Client: The target is a bacterial winged helix-turn-helix transcriptional regulator.

Target sequence: MSEKSIIGDKRLFYKFNISQRVLLKHVNREMTKKLGVPAIHTAALFYLLEHDGCLSKDLSQVLFQNKSATTTLVERMIKNGLISKTSSATDGRASHIFLTDKGHDIGERARPLVNDFNDELLEHFTTAELEVIHRFLDTIIEKYS

Starting binder: SKDIIAFIFFIAADQIQQQIDQVEEERRRAGEGGEEAERLDRELAQLYQQQKNMMEEMRRYLN

A model of the two together, with the target as the first chain:
């Protein structure tokens, strides 16, 4: 080791903070630019592509949201024309969430964008380099969670 | 597909962190003692547990 320090290279903390924010901002910008929706809407659409007609609580679980956050998300997605909601005539507690044609189209067009984001991250790294990056990140998660 | 599921976790983690940041700011402004501070402390505890549960689920699902 050519240098000793408490945390190795002090710029690692700054790089973690900045890289996470830049990546998230880029993802939201690209989803908005190309699809007209923020990334949280596309995350919900991905679930609905496989689980059309699911309950609101199913969305809460997969998105790790509380009930009020999911209610707000659903209202915004309805306003954006992506989904519709129906309730049982005999059970007002059950609401089912369905894709509209627009929601289905945007969800399907979002799939290759996610693949593009992953490809861009990996583009200039060998398999061995990626293994080291994964091991570094996994070590942090295992040691401090 | 694991890429789609990893994307969902990535976005959900950001949403939970935004909620935590907002409630932490409200907690700092409330000061010590009283029902508002206690309510915010309970809300933070729930959010921290929700974040922990998500991280555990992510590890199980993606490994």
């Amino acid at each position: 080791m050519s240098e000793k320090s408490i945390i190795g290279d002090k710029r690692l903390f700054y790089k973690f903070n900045i890289s996470q924010r830049v990546l998230l901002k880029h993802v939201n910008r690209e989803m908005t630019k190309k699809l007209g929706v923020p990334a949280i809407h596309t995350a919900a659409l991905f679930y609905l592509l496989e689980h059309d007609g699911c309950l609101s609580k199913d969305l809460s679980q997969v998105l790790f949201q509380n009930k009020s956050a999911t209610t707000t998300l659903v209202e915004r997605m309805i306003k954006n024309g992506l989904i519709s909601k129906t309730s049982s005539a005999t059970d007002g507690r059950a609401s089912h969430i369905f894709l509209t044609d627009k929601g289905h189209d945007i969800g399907e067009r979002a799939r290759p964008l996610v693949n593009d984001f992953n490809d861009e991250l990996l583009e200039h790294f060998t398999t061995a380099e990626l293994e080291v990056i994964h091991r570094f990140l996994d070590t942090i998660i295992e040691k401090y969670s | 597909s694991k890429d789609i599921i990893a994307f969902i976790f990535f976005i959900a983690a950001d949403q939970i962190q935004q909620q935590i940041d907002q409630v932490e700011e409200e907690r700092r402004r409330a000061g010590e003692g009283g029902e508002e501070a206690e309510r915010l402390d309970r809300e933070l505890a729930q959010l921290y547990q929700q974040q922990k549960n998500m991280m555990e689920e992510m590890r199980r699902y993606l490994n």

Consultant: All structures and binding outcomes here are computed predictions, not measurements.

Client: Tell me whether F7->I, Q15->R, M54->F and E57->R together affect the binder's hold.

Consultant: They seem to: predicted binding weakens sharply. The starting F7 nestles among target V27, M31, A43, F46 and V114. Isoleucine may underfill that hydrophobic pocket, but the variant has no reliable placement to show this.

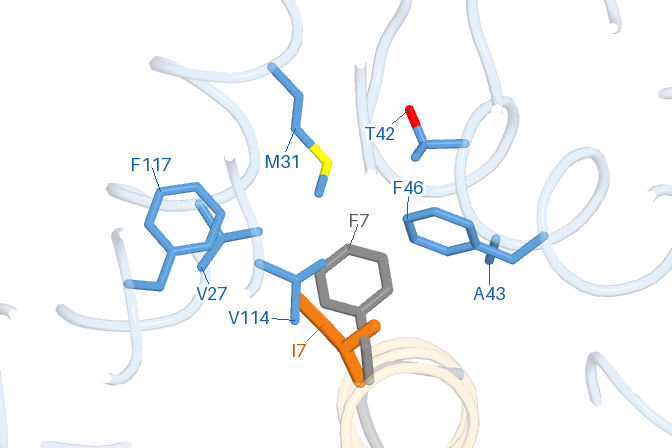
F7->I by target V27, M31 and F46, with the old side chain gray, the new orange and target residues blue. These views use one predicted model apiece and draw its polar contacts as dashes; some don't hold up in repeat predictions, and the text doesn't count them.

Client: What is the net effect of I4->V, I8->F, Q15->W and Q50->I?

Consultant: A large predicted loss, with no trustworthy bound structure. Binder I8 and Q15 originally meet target A43 and I40, where bulky rings might crowd the interface.

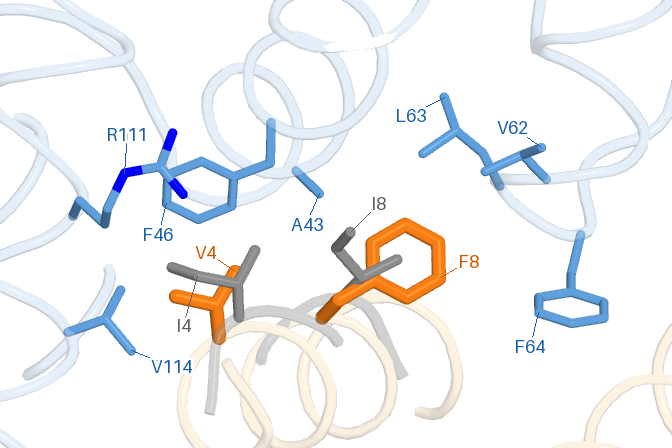
I8->F and I4->V near target A43, F46 and V114.

Client: Does E57->K weaken or strengthen the grip?

Consultant: Neither, by prediction. Lysine leans on target F64, which glutamate only grazes, but neither that nor the reversed charge seems to matter.

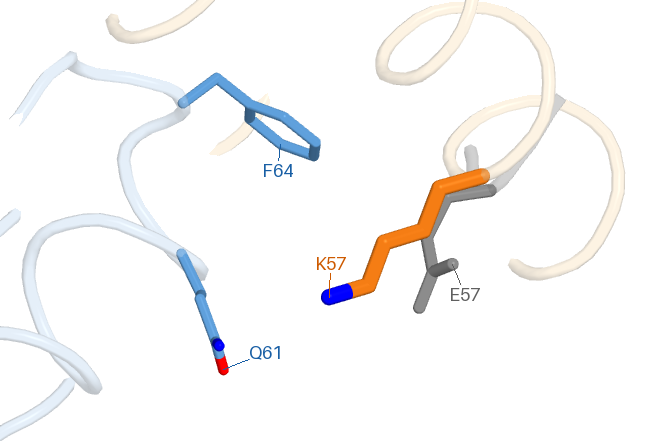
E57->K beside target Q61 and F64.

Client: In what direction, if any, would D3->T, F9->I, I11->M and A12->Y move binding?

Consultant: Far downward, and the predicted placement becomes uncertain. All replace interface residues: D3 hydrogen-bonds to target N118, I11 meets A39, I40 and A43, and F9 and A12 touch F64. No single cause stands out.

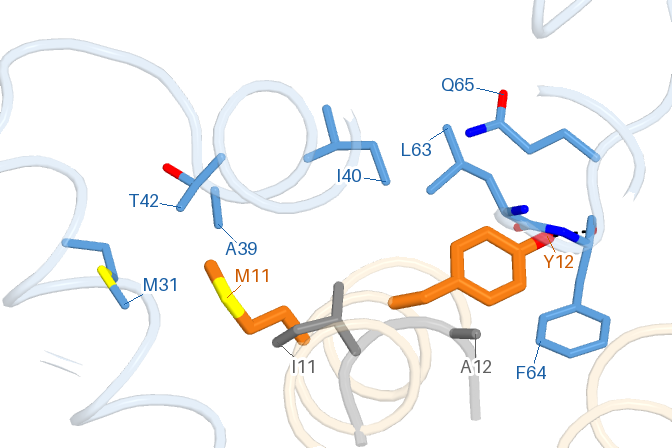
I11->M and A12->Y near target A39, I40, L63 and F64.

Client: Do I4->V, A12->F, D21->E and E56->R make a better binder?

Consultant: No, a worse one is predicted. The shorter V4 keeps target F46 but loses V114. F12 reaches target I40, A43 and Q65 while giving up F64, so extra bulk need not improve fit. Binder positions 21 and 56 stay off the interface.

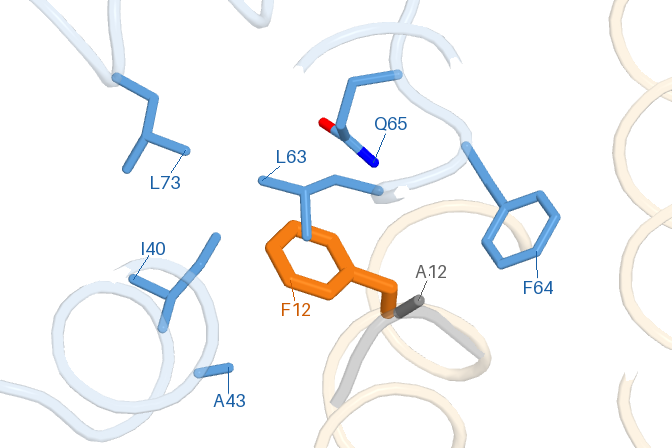
A12->F among target I40, A43, L63 and Q65.

Client: Do I4->V, A12->Q, D14->N and I16->L affect binding?

Consultant: Apparently: modelled binding weakens. Q12 adds a hydrogen bond to target L63's backbone, and N14 stays on L24. But V4 again loses target V114, L16 only brushes F64, and the binder slips from A43 at F7 and I40 at Q15. That lost packing may outweigh the bond.

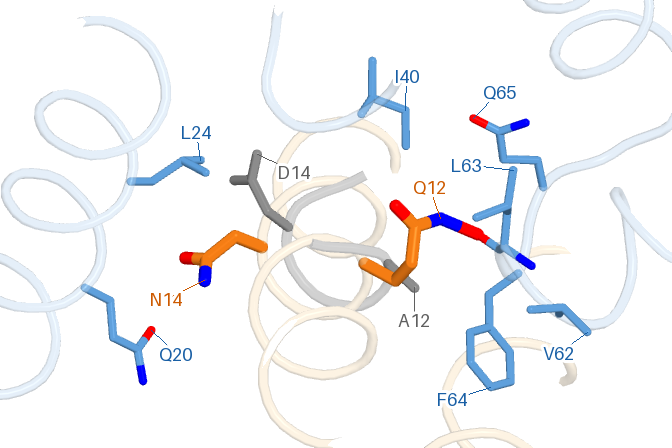
A12->Q and D14->N near target L24, L63 and F64.

Client: What is the net effect of I8->V alone?

Consultant: Essentially none is predicted. Valine keeps target A43 and adds F46, while binder Q50 loses its hydrogen bond to F64's backbone. The starting design remains the reference.

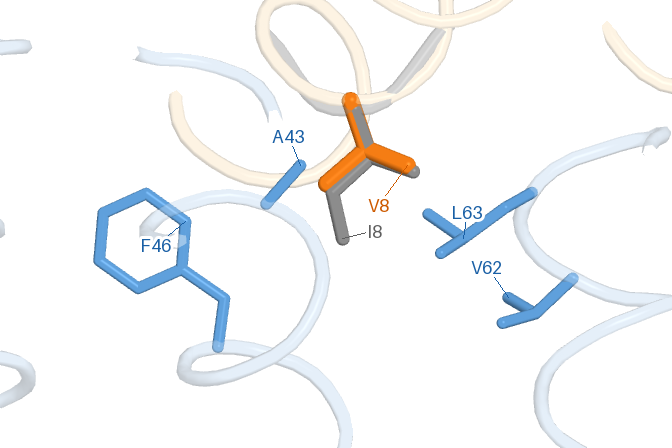
I8->V beside target A43 and F46.

Client: Does Q19->H loosen or tighten the hold?

Consultant: The computed grip is about unchanged. Glutamine merely skims target N66 and A69, and histidine makes no lasting contact, so little seems at stake.

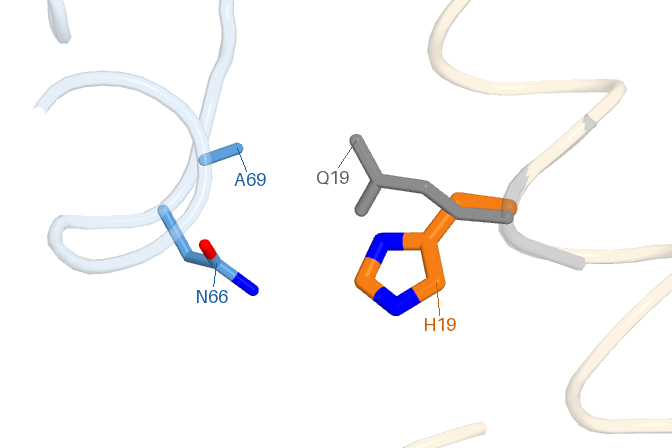
Q19->H near target N66 and A69.

Client: Which way would D3->L, I8->V, Q15->E and E43->L move binding?

Consultant: Upward, by prediction, so this variant becomes the reference. L3 trades a hydrogen bond to target N118 for packing against V114, N115 and N118. V8 adds target F46, E15 keeps I40, and binder L43 makes no steady contact. F7 exchanges target A43 for F117, and R59 leaves I141. Leucine's nonpolar surface may help, but its contribution isn't isolated.

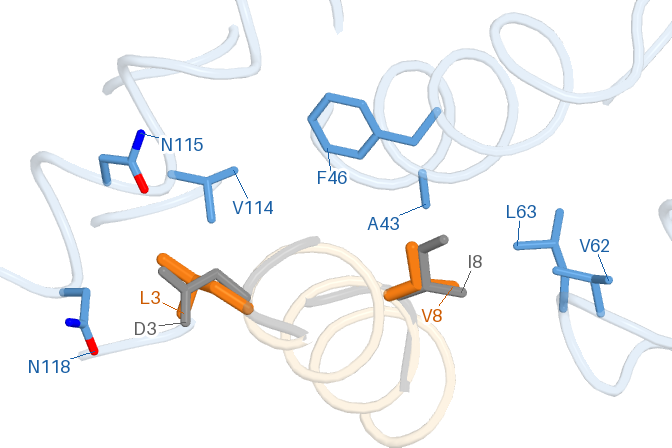
I8->V and D3->L near target A43, F46, V114 and N118.

Client: Do I4->W and D14->L improve the binder?

Consultant: No, predicted binding is worse. Tryptophan keeps target F46 but reaches toward Y47 and E50 instead of V114, while L14 stays on L24. Binder F7 swaps F117 back for A43, and E15 loses I40, suggesting the helix sits differently.

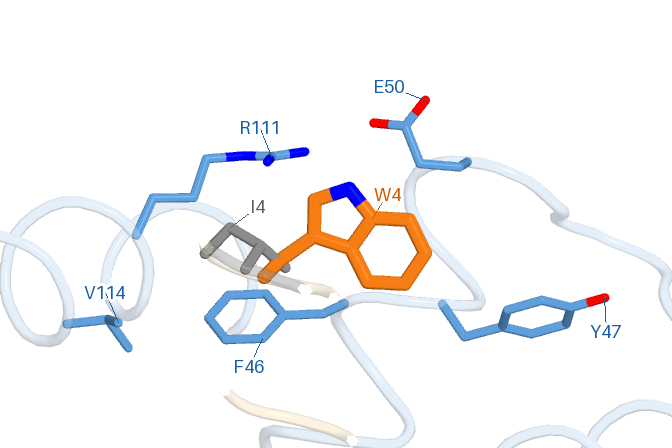
I4->W near target F46, Y47, E50 and V114.

Client: Tell me whether L3->E, F10->Y, I16->L and E57->V affect binding.

Consultant: They seem to: it weakens in the prediction. Y10 keeps target L23 and L24 and hydrogen-bonds to L24's backbone, and V57 holds F64. However, L16 drifts off F64, and E3 only grazes the patch leucine covers, which may be the larger cost.

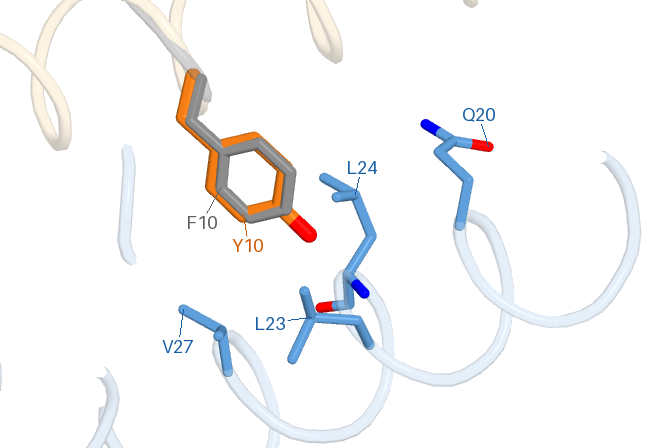
F10->Y beside target L23 and L24.

Client: What is the net effect of Q19->M and R59->Y?

Consultant: No appreciable predicted change. M19 has no stable target contact. Y59 gives up arginine's hydrogen bond to target S145 but rests against it and I141, perhaps an even trade.

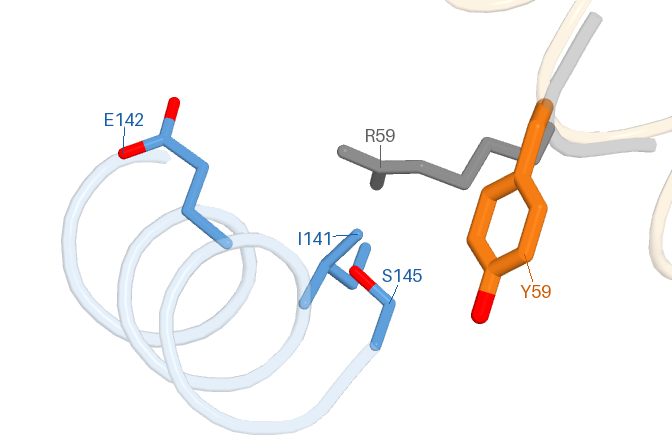
R59->Y near target I141 and S145.

Client: Do L3->V, I11->L, D14->Y and Q17->F weaken or strengthen the grip?

Consultant: They are predicted to weaken it. Valine, shorter than leucine, loses target V114 and N115. L11 and Y14 keep their predecessors' partners, and F17 only skims target Q20. Binder A12 also loses L63, and R59 its hydrogen bond, so the cost may be shared.

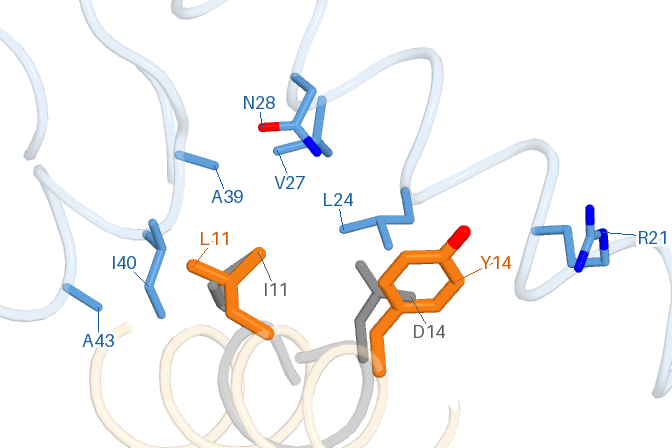
I11->L and D14->Y near target L24, A39 and I40.

Client: Where would L3->E alone move binding?

Consultant: Downward, by prediction. Glutamate hardly reaches target V114, N115 and N118, which leucine covers. This isolated mutation suggests the patch prefers nonpolar packing to an acidic group.

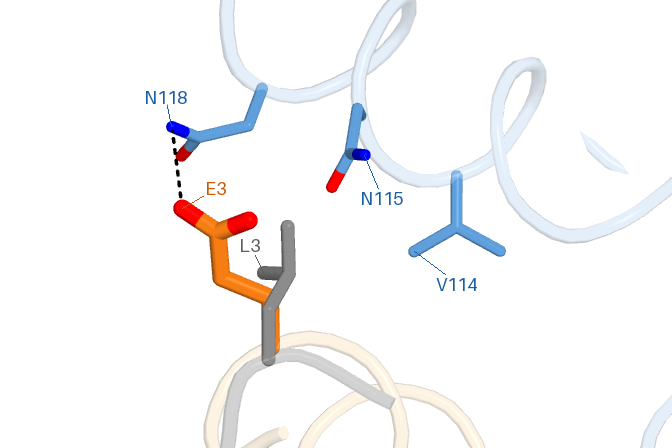
L3->E beside target V114, N115 and N118.

Client: Does I16->L alone make a better binder?

Consultant: Yes, in the prediction, and it joins the reference. Both side chains only brush target F64, and binder R59 loses its packing on S145, so contacts don't explain the gain. Leucine does generally suit helices better than isoleucine.

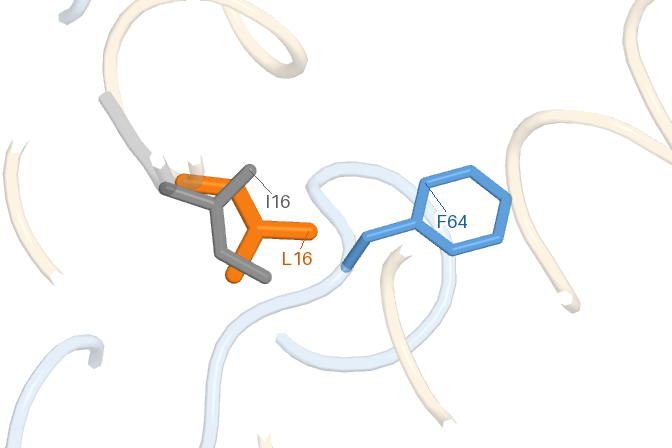
I16->L near target F64.

Client: Do L3->T and I11->Y affect binding?

Consultant: It seems so: predicted binding falls steeply, with no dependable placement. Threonine may cover less of target V114 and N115, and tyrosine may be too large for I11's spot against A39, I40 and A43.

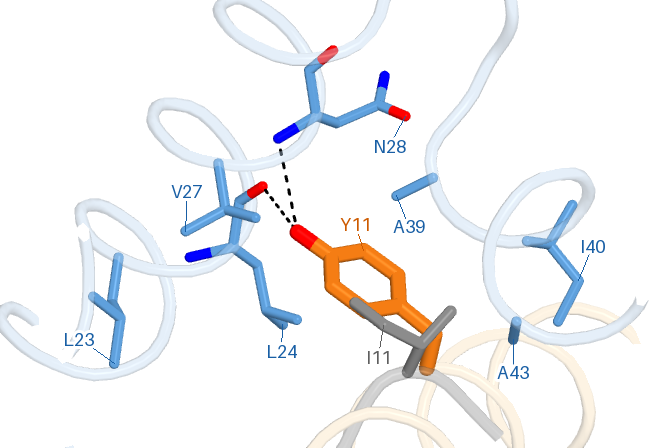
I11->Y near target A39, I40 and A43.

Client: What is the net effect of F7->M and M54->Y?

Consultant: A predicted loss. M7 keeps target V27, V114 and F117 but loses M31 and F46, probably filling the pocket less well than a ring. Y54 stays on target F64, and new contacts from F10 to Q20 and A12 to F64 don't compensate.

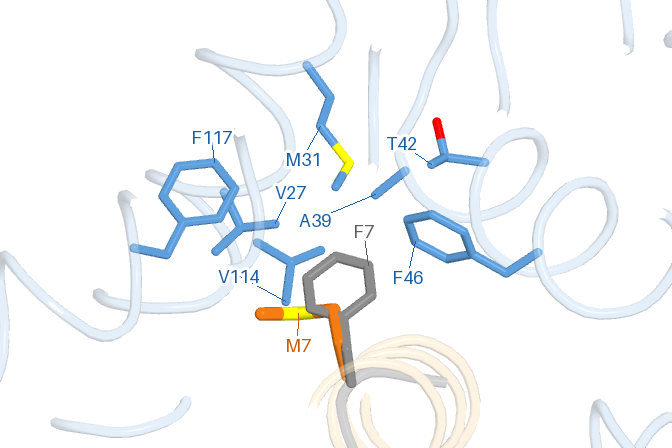
F7->M among target V27, M31, F46 and F117.

Client: Do Q50->I and M54->A weaken or strengthen the grip?

Consultant: They greatly strengthen the predicted grip, and both enter the reference. I50 trades a hydrogen bond to target Q65's backbone for packing against F64 and N66, while A54 keeps F64. Binder A12 and A13 gain F64 as E57 leaves it, and L47 gains N66. The pair may let this target loop settle more snugly against both helices.

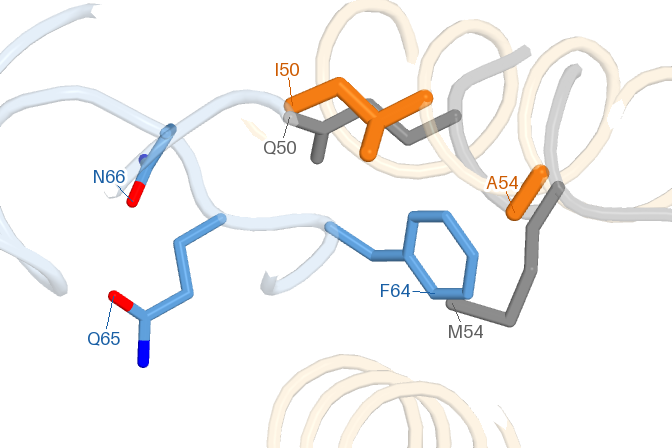
Q50->I and M54->A beside target F64, Q65 and N66.

Client: Which way would F7->K and F9->A move binding?

Consultant: Far downward by prediction, leaving no credible bound structure. Lysine would put a charge in F7's hydrophobic pocket, and alanine removes the ring that meets target F64. Either could be responsible.

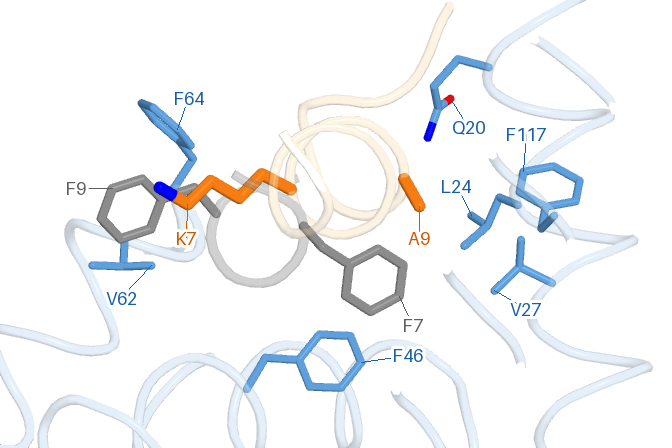
F7->K and F9->A near target V27, F46, F64 and F117.

Client: Which design is best overall?

Consultant: The one carrying D3->L, I8->V, Q15->E, I16->L, E43->L, Q50->I and M54->A. Its modelled interface is confident, and its predicted binding far exceeds the starting design's.

Final binder: SKLIIAFVFFIAADELQQQIDQVEEERRRAGEGGEEAERLDRLLAQLYQIQKNAMEEMRRYLN

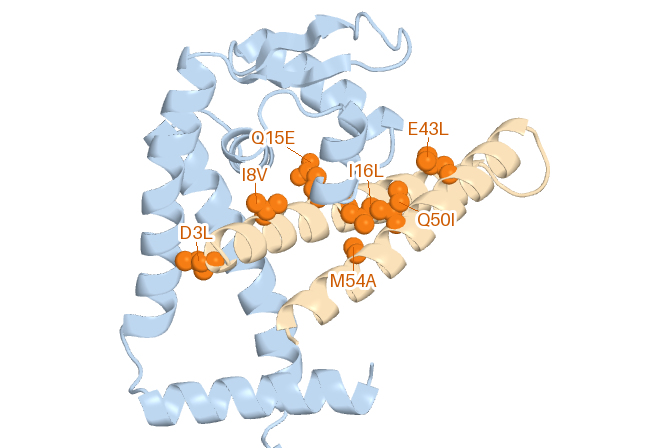
The final complex, with the target pale blue, the binder pale orange and side chains differing from the start as orange spheres.

Client: What does this target want from a binder?

Consultant: The predictions favor well-fitted nonpolar side chains along the first helix. L3 covers target V114, N115 and N118, I4 bridges F46 and V114, and F7 fills the pocket lined by V27, M31, F46, V114 and F117. Valine or isoleucine at 8 meets target A43, F10 meets L23 and L24, and I11 meets A39 and I40.

They also favor enclosing target F64 with the binder's F9, small A12 and A13, and the second helix's I50, A54 and M58, while Q46 hydrogen-bonds to target N66. Leucine is preferred at binder position 16, and positions 19, 57 and 59 look tolerant.

They disfavor glutamate at position 3. With less certainty, since those mutations come in groups, they argue against resizing I4, replacing F7, enlarging I11 or A12, and giving up nonpolar packing for a hydrogen bond.